Engineer: The target is the ISPg7 transposase from Bacteroidales, possibly just one domain of it: MLKRTSKQLSMFSSLEDMLSHQHPLFQLSNKINWERFENAFSPLYCSNNARPAHPIRLMCGLLILKHLRNVSDEMVVSQWSENAYYQYFCGGLEFMPKQPCDASELVHFRNRIGEEGMELILAESIRVNTDYDNEDAINVLLAAAAYNFKKAMRVLLYLIKRINIELVSNIELVSTNFMLKYSF

The starting design is a 64-residue minibinder: SRQEMLENLQQKYAGYSAFADWVEAVIEVAADSDEKEAVDELKSIAKSFREFLDLMEEQIKKLQ

Co-folded model of the target and the binder:
Amino acid sequence: MLKRTSKQLSMFSSLEDMLSHQHPLFQLSNKINWERFENAFSPLYCSNNARPAHPIRLMCGLLILKHLRNVSDEMVVSQWSENAYYQYFCGGLEFMPKQPCDASELVHFRNRIGEEGMELILAESIRVNTDYDNEDAINVLLAAAAYNFKKAMRVLLYLIKRINIELVSNIELVSTNFMLKYSF
Amino acid sequence: SRQEMLENLQQKYAGYSAFADWVEAVIEVAADSDEKEAVDELKSIAKSFREFLDLMEEQIKKLQ
């Protein structure tokens, strides 16, 4: 009779039961307000009669992990398939030994949510970051600053053109030097 | 490495601090313009920059 075996197989299906609850990613997963992302991004699909190809938590989770570990889109998607803590972080219930999506789908998701959406994701990551190690906190902080800088430059250039600020030559010189220095 | 991370963070801190000063100067110049939405957005961005600078300073202290 395989009744004990099917009980054990059923228990193997839960990431929450398998994983160490002391692991930083497990703890971080439970600190993040995932509903905040659902509420903010879900309407972006309704206005176009579109449906999300993937859960919003999966996409937001991959973006947080990508910046937390400072890796490429392709790398974070690949790492997800091998890392049970990544899968739990992204809302997984059972381990799946396959990539969750194509890396290009992260690009499409970023385009849909825009710079404001990325700022929301990174701001939530910073808010819960009282227990991060220094390397992860620095990576998220620098990513958030870079997104904020790009937004600032767009608004500054718009204002310079619209109102002929008397500091125009100084503003253009500073922004050019800063852009060359910070690799945009 | 820890030393490379410290030097990178110090460089970013100095650059973003100078940029925040410049943004705040533009806000003052543009305060009476017809571009109220853009000025308000820039004020919000400047506030976010000052918050990031405070957090960067805290991380710099931890690495030292």
């Amino acid at each position: 009779m395989l009744k004990r075996t099917s009980k054990q197989l059923s228990m193997f299906s839960s990431l929450e039961d398998m994983l160490s609850h002391q692991h930083p990613l497990f703890q971080l997963s439970n600190k993040i307000n995932w509903e905040r992302f659902e509420n903010a991004f879900s309407p972006l699909y309704c206005s176009n009669n579109a449906r999300p190809a993937h859960p919003i938590r999966l996409m937001c989770g991959l973006l947080i992990l990508k910046h937390l570990r400072n890796v490429s889109d392709e790398m974070v998607v690949s790492q997800w398939s091998e890392n049970a803590y990544y899968q739990y972080f992204c809302g997984g219930l059972e381990f799946m030994p396959k990539q969750p999506c194509d890396a290009s789908e992260l690009v499409h998701f970023r385009n849909r949510i825009g710079e404001e959406g990325m700022e929301l994701i990174l701001a939530e990551s910073i808010r819960v970051n009282t227990d991060y190690d220094n390397e992860d906190a620095i990576n998220v902080l620098l990513a958030a600053a870079a997104y904020n800088f790009k937004k600032a430059m767009r608004v500054l250039l718009y204002l310079i053109k619209r109102i002929n600020i008397e500091l125009v030559s100084n503003i253009e010189l500073v922004s050019t030097n800063f852009m060359l220095k910070y690799s945009f | 490495s820890r030393q490379e991370m410290l030097e990178n963070l110090q460089q970013k801190y100095a650059g973003y601090s100078a940029f925040a000063d410049w943004v705040e100067a533009v806000i003052e110049v543009a305060a009476d313009s017809d571009e109220k939405e853009a000025v308000d957005e820039l004020k919000s961005i400047a506030k976010s920059f000052r918050e990031f600078l405070d957090l960067m300073e805290e991380q710099i202290k931890k690495l030292q």

Where do they meet?

Analyst: Two binder helices and their connecting loop lie against a mostly helical target surface. It runs from I138, L141 and L142, past F149 and L156, to Y158, R162 and I163. All structures and binding effects here are computed predictions, not experimental findings. Each candidate is compared with the template, the best design so far.

Engineer: Binder M5 touches target E135 and I138, and binder A38 touches target Y158 and L159. Give me a call on M5L with A38P: keep, cut, or indifferent?

Analyst: Indifferent; predicted binding is flat, so the template stays. Both replacements keep the same partners. Proline is probably tolerated because it sits near the start of helix 2.

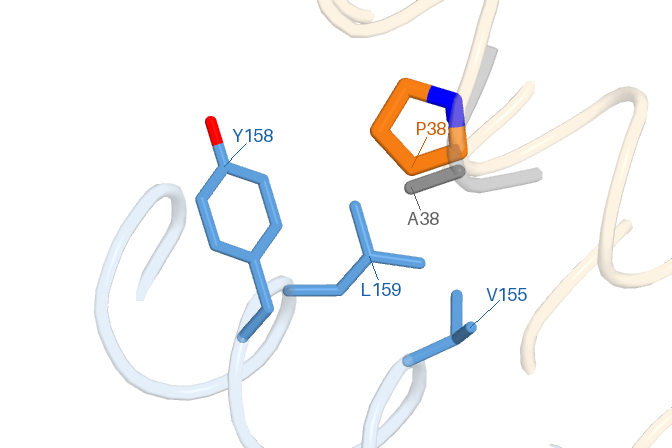
Binder change A38P, with the old side chain gray, the new one orange, and target V155, Y158 and L159 blue. Only one of the repeated predictions is pictured each time, with dashes for its possible hydrogen bonds; the text goes by what most predictions agree on, which may be fewer bonds.

Engineer: Binder K12 touches target L142 and Y182. In the loop, E35 meets target L159, hydrogen-bonds to Y158 and forms a salt bridge with R162. Is K12L with E35Q a gain, a loss, or neutral?

Analyst: A large predicted loss. The binder cannot be placed reliably, so its new contacts are unknown. Removing the charge that pairs with target R162 may contribute, but neither change is isolated.

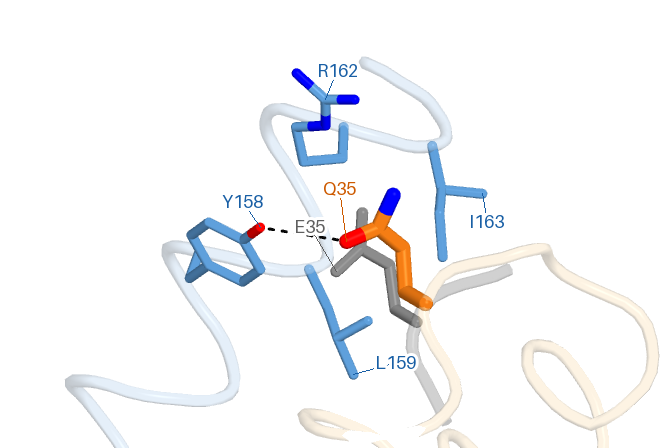
E35Q beside target Y158, L159, R162 and I163.

Engineer: In helix 2, I45 touches target K151 and A152 and has a backbone hydrogen bond to N148. Binder F49 meets target N148 and F149. Is binding worse or better with I45E and F49Y?

Analyst: Worse, as modelled. Y49 keeps those partners. E45 pairs with target K151 and touches V155, but loses A152 and the hydrogen bond. A salt bridge may not repay lost nonpolar packing, though the tyrosine could also be responsible.

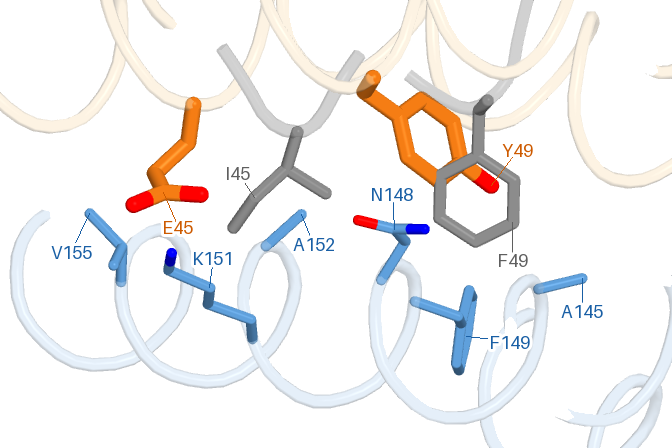
I45E and F49Y with target N148, F149, K151 and A152.

Engineer: Is M5L alone, in helix 1 against target E135 and I138, better, worse, or the same as the template?

Analyst: The same, by prediction. Leucine keeps both contacts, suggesting either nonpolar side chain serves.

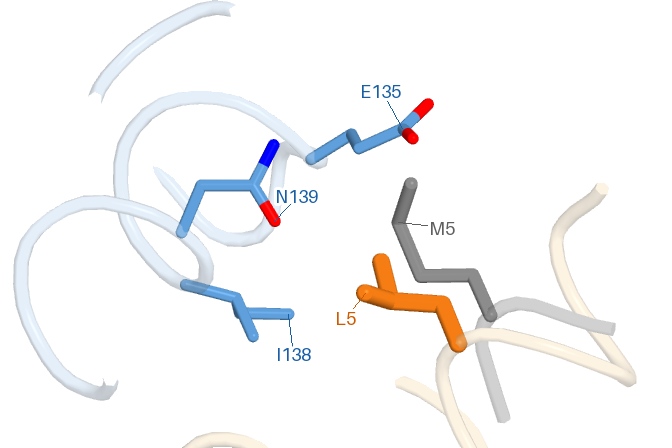
M5L near target E135, I138 and N139.

Engineer: M56, in helix 2, rests on target L141. Estimate whether M56I improves, impairs, or maintains binding.

Analyst: It is expected to maintain binding. Isoleucine still covers target L141, which apparently suffices even though contacts with Y182 and a hydrogen bond to N148 disappear elsewhere.

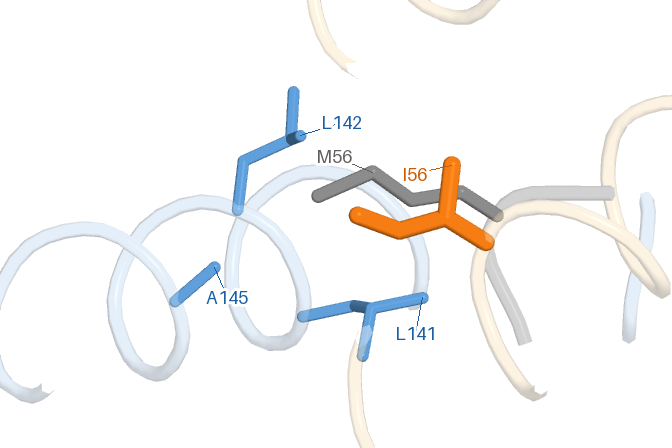
M56I beside target L141, L142 and A145.

Engineer: Y16, in helix 1, lies against target A145, F149 and F178. Keep Y16M, cut it, or indifferent?

Analyst: Cut; predicted binding worsens. Methionine reaches target A145 and F178 but loses F149. A flexible chain probably fits this aromatic patch less well than tyrosine's ring.

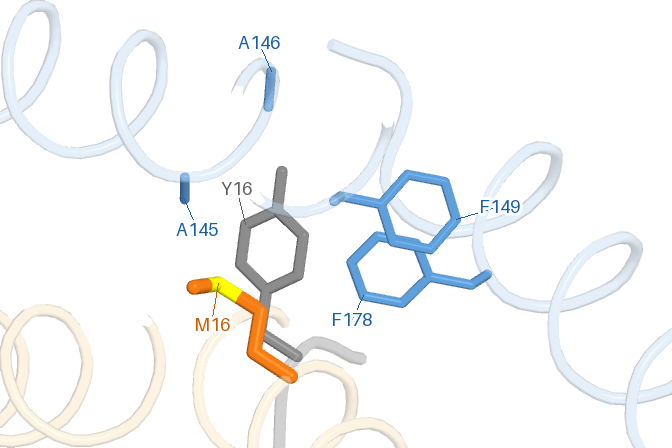
Y16M with target A145, F149 and F178.

Engineer: Loop residue S33 touches target I163. Label S33R as gain, loss, or neutral.

Analyst: A predicted loss. Arginine hydrogen-bonds to the backbone of target I163, but binder E35 loses its hold on target Y158 and L159. That disturbance may outweigh the new bond and some added packing elsewhere.

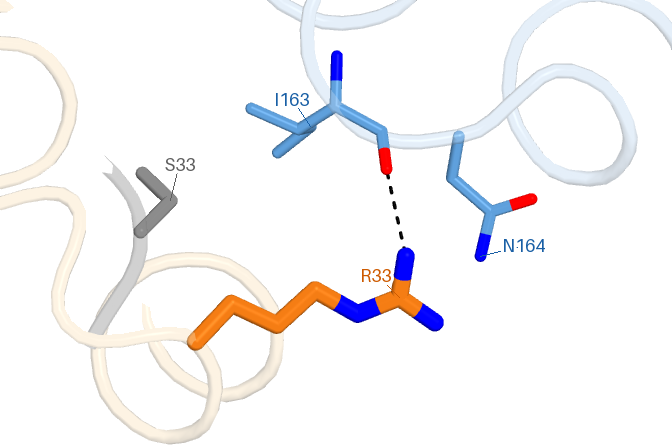
S33R near target I163 and N164, with the old binder laid onto the new pose.

Engineer: S48, in helix 2, only grazes target N148. Is binding worse or better with S48K?

Analyst: Better in the prediction, and S48K enters the template. The longer, positive side chain forms a salt bridge with target E119, which likely outweighs repulsion from nearby target K151.

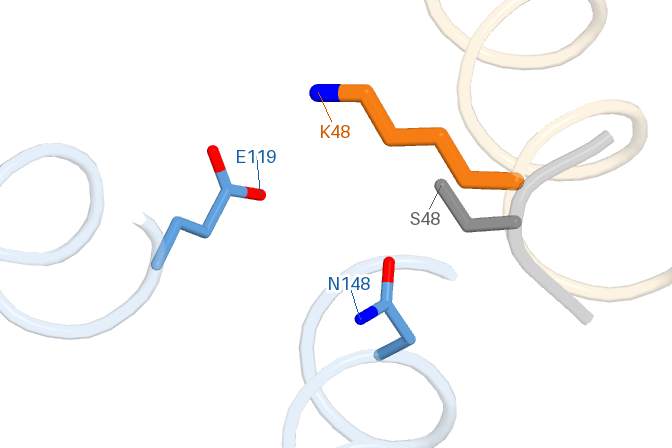
S48K with target E119 and N148.

Engineer: Further along helix 2, L55 contacts target L141. Is L55K better, worse, or the same as this template?

Analyst: Predicted binding is the same, so leucine stays. Lysine touches target L141 and I126; its hydrocarbon stem probably stands in for leucine.

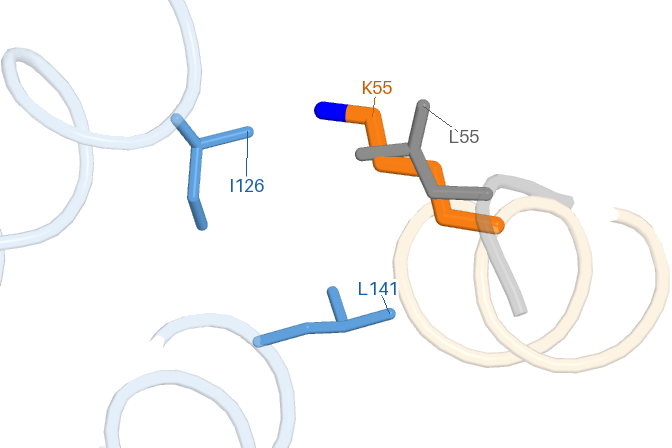
L55K beside target I126 and L141.

Engineer: Binder Y16 meets target A145, F149 and F178, while binder F49 meets target N148 and F149. Does Y16W with F49Y improve, impair, or maintain binding?

Analyst: It is predicted to impair it. W16 retains only target A145, and Y49 only target N148. The larger side chains may fit poorly around target F149, but their effects cannot be separated.

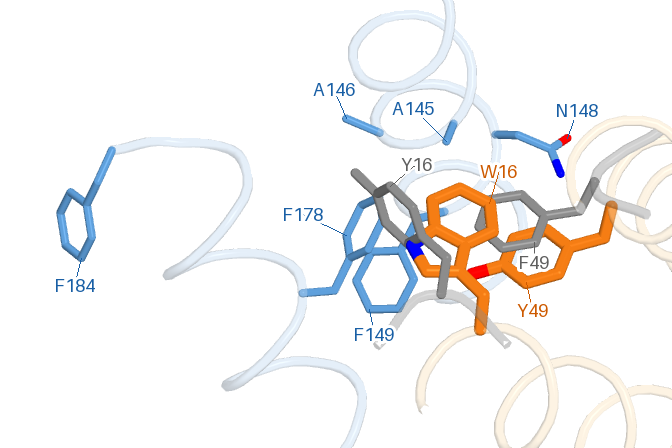
Y16W and F49Y with target A145, N148, F149 and F178.

Engineer: Give me a call on F49Q, replacing that binder ring against target N148 and F149: keep, cut, or indifferent?

Analyst: Keep; predicted binding improves, and F49Q joins S48K in the template. Glutamine only brushes target N148, so the contacts do not explain the gain. Perhaps an aromatic ring crowds this position.

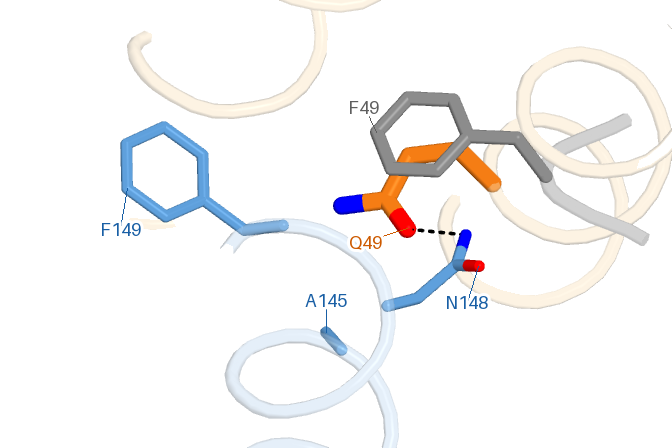
F49Q near target A145, N148 and F149.

Engineer: G15, in helix 1, has no consistent target contact. Is G15V a gain, a loss, or neutral?

Analyst: Neutral, as computed. Valine finds no lasting partner either, and glycine stays.

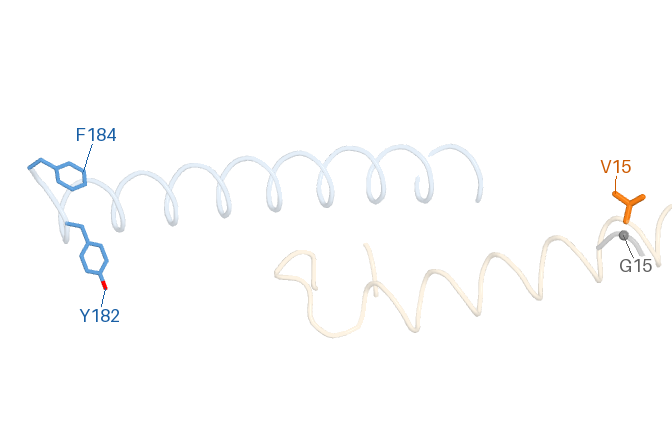
G15V with target Y182 and F184.

Engineer: Binder I45 touches target K151 and A152, with its backbone bond to N148, which binder Q49 just skims. Is binding worse or better with I45F and Q49F?

Analyst: Far worse, by prediction. Binder F45 meets target K151, A152 and V155, and binder F49 meets target A145, N148 and F149. The backbone bond disappears, as does binder E41's salt bridge to target R154. Undoing F49Q probably costs something, and bulk at 45 may add to it.

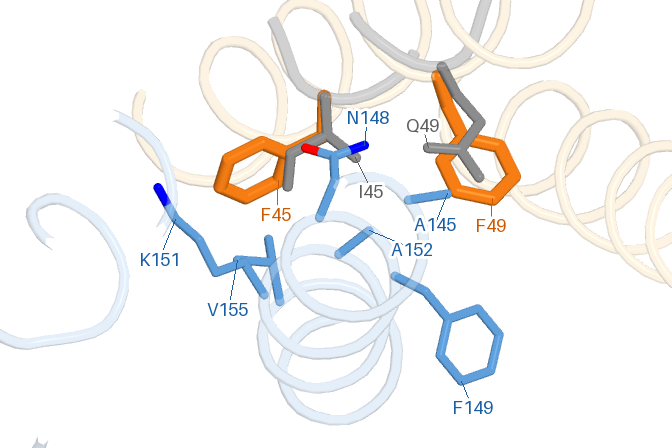
I45F and Q49F with target N148, F149, K151 and V155.

Engineer: E41, in helix 2, makes that bridge to target R154 and touches K151 and V155. Is E41Q better, worse, or the same?

Analyst: The same in predicted binding, so glutamate stays. Glutamine keeps only target V155, suggesting that this salt bridge contributes little.

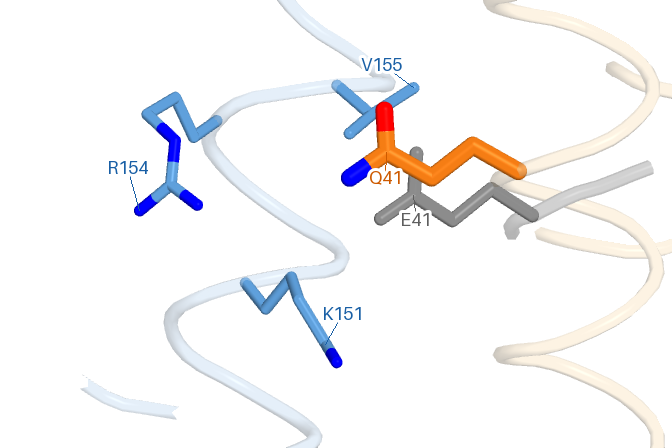
E41Q beside target K151, R154 and V155.

Engineer: In the template's first helix, M5 touches target E135, and W22 lies on target L156 and I171. Estimate whether M5R with W22K improves, impairs, or maintains binding.

Analyst: It is expected to maintain binding, and neither is adopted. R5 stays on target E135, while K22 moves to target N170. New contacts elsewhere, with target Y182 and V174, may offset the lost tryptophan packing.

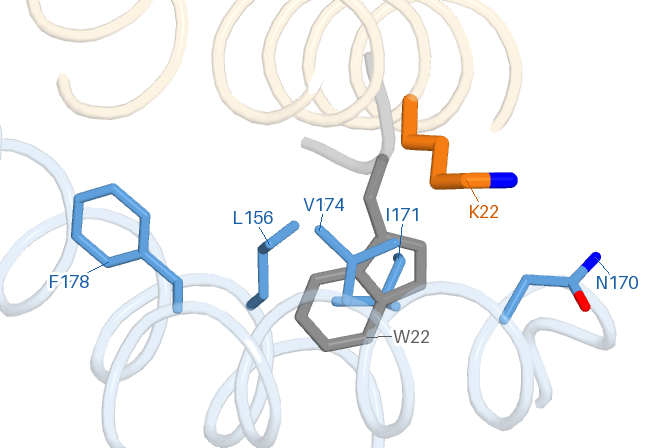
W22K near target L156, N170 and I171.

Engineer: Also in helix 1, A14 has no stable target partner, while F19 nestles among target F149, A152, M153 and L156. Keep A14N with F19Q, cut it, or indifferent?

Analyst: Cut; modelled binding worsens. N14 still has no partner, and Q19 retains only target F149. Taking a ring out of this hydrophobic patch is the likely cost, although F19Q is not tested alone.

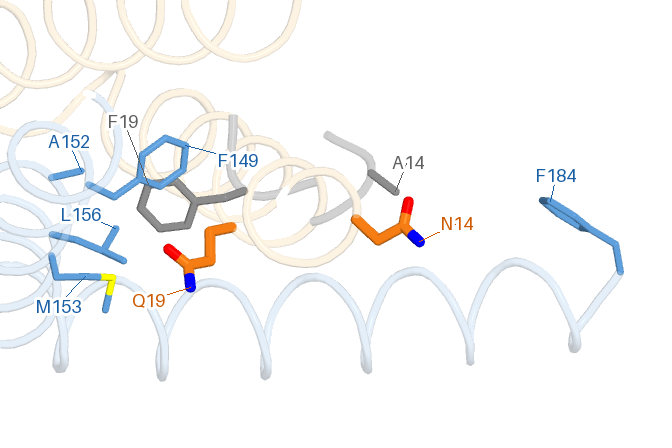
F19Q and A14N with target F149, A152, M153 and L156.

Engineer: F52, in helix 2, covers target L141, A144, A145 and N148. Label F52W as gain, loss, or neutral.

Analyst: Neutral in the prediction, so phenylalanine stays. Tryptophan keeps those partners, adds target A123 and I126, and hydrogen-bonds to E119, while binder E41 loses its salt bridge. Phenylalanine may already supply the useful packing.

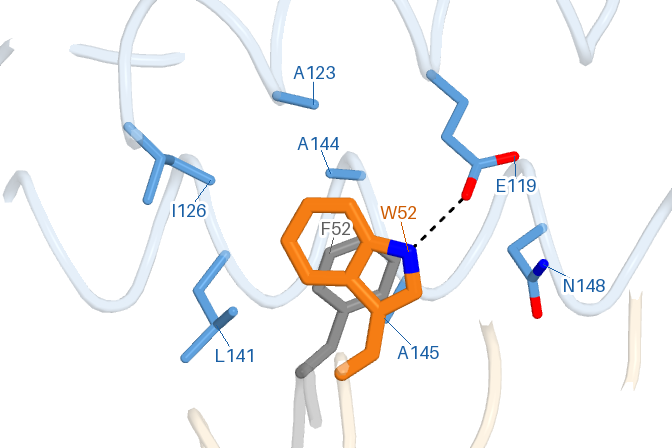
F52W with target E119, I126, L141, A145 and N148.

Engineer: Binder K12 now touches only target L142, and E58, in helix 2, makes no persistent contact. Is binding worse or better with K12Q and E58K?

Analyst: Better, as predicted, and both enter the template. Q12 keeps target L142, and K58 has no steady partner. Elsewhere, binder Q59 hydrogen-bonds to the backbone of target Y132, binder K62 meets target D133, and binder E41 nears the like-charged target E115. The end of helix 2 may settle better against the target loop, but neither change can take sole credit.

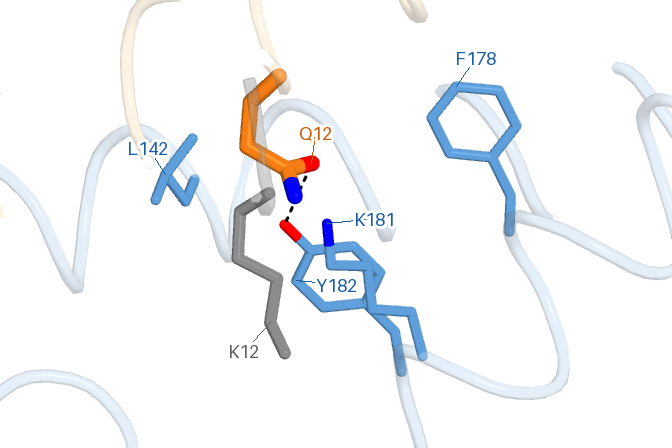
K12Q near target L142, F178, K181 and Y182.

Engineer: Which design comes out best overall?

Analyst: The one carrying K12Q, S48K, F49Q and E58K. It is predicted to bind far better than the start, with a confidently modelled interface. Its sequence is: SRQEMLENLQQQYAGYSAFADWVEAVIEVAADSDEKEAVDELKSIAKKQREFLDLMEKQIKKLQ

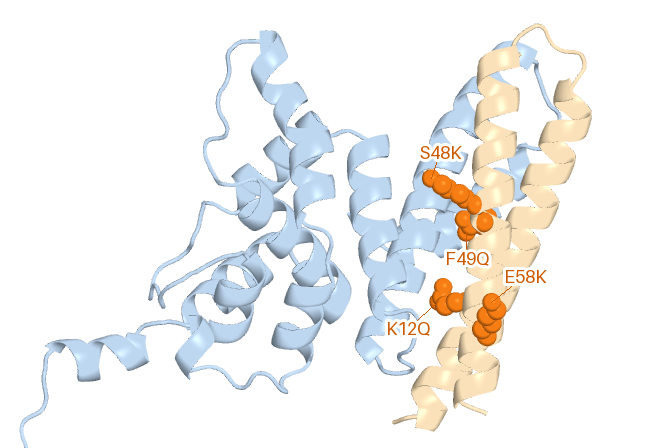
The final complex, with the target pale blue, the binder pale orange, and side chains that differ from the start as orange spheres.

Engineer: What does this target want from a binder?

Analyst: The predictions favor a well-fitted hydrophobic center: binder Y16 against target A145 and F178, binder F19 in the patch from target F149 to L156, and binder I45 by target A152. Candidates replacing these all fare worse, though only position 16 is changed alone. Either phenylalanine or tryptophan serves at binder 52, and positions 5, 55 and 56 tolerate the replacements tried.

Around that center, the predictions favor lysine at binder 48 and glutamine over phenylalanine at 49, each supported by a single change. Neither shows a steady contact in the final complex, so the salt bridge to target E119 remains a tentative explanation for the lysine. Binder Q12 and K58 are favored as a pair. In the loop, the preference is for small S33 and acidic E35, the latter engaging target Y158 and R162.

The predictions argue against disturbing that loop, putting aromatic bulk at 49, or trading the central nonpolar side chains for polar or larger ones. Extra contacts alone are no reason to expect tighter binding.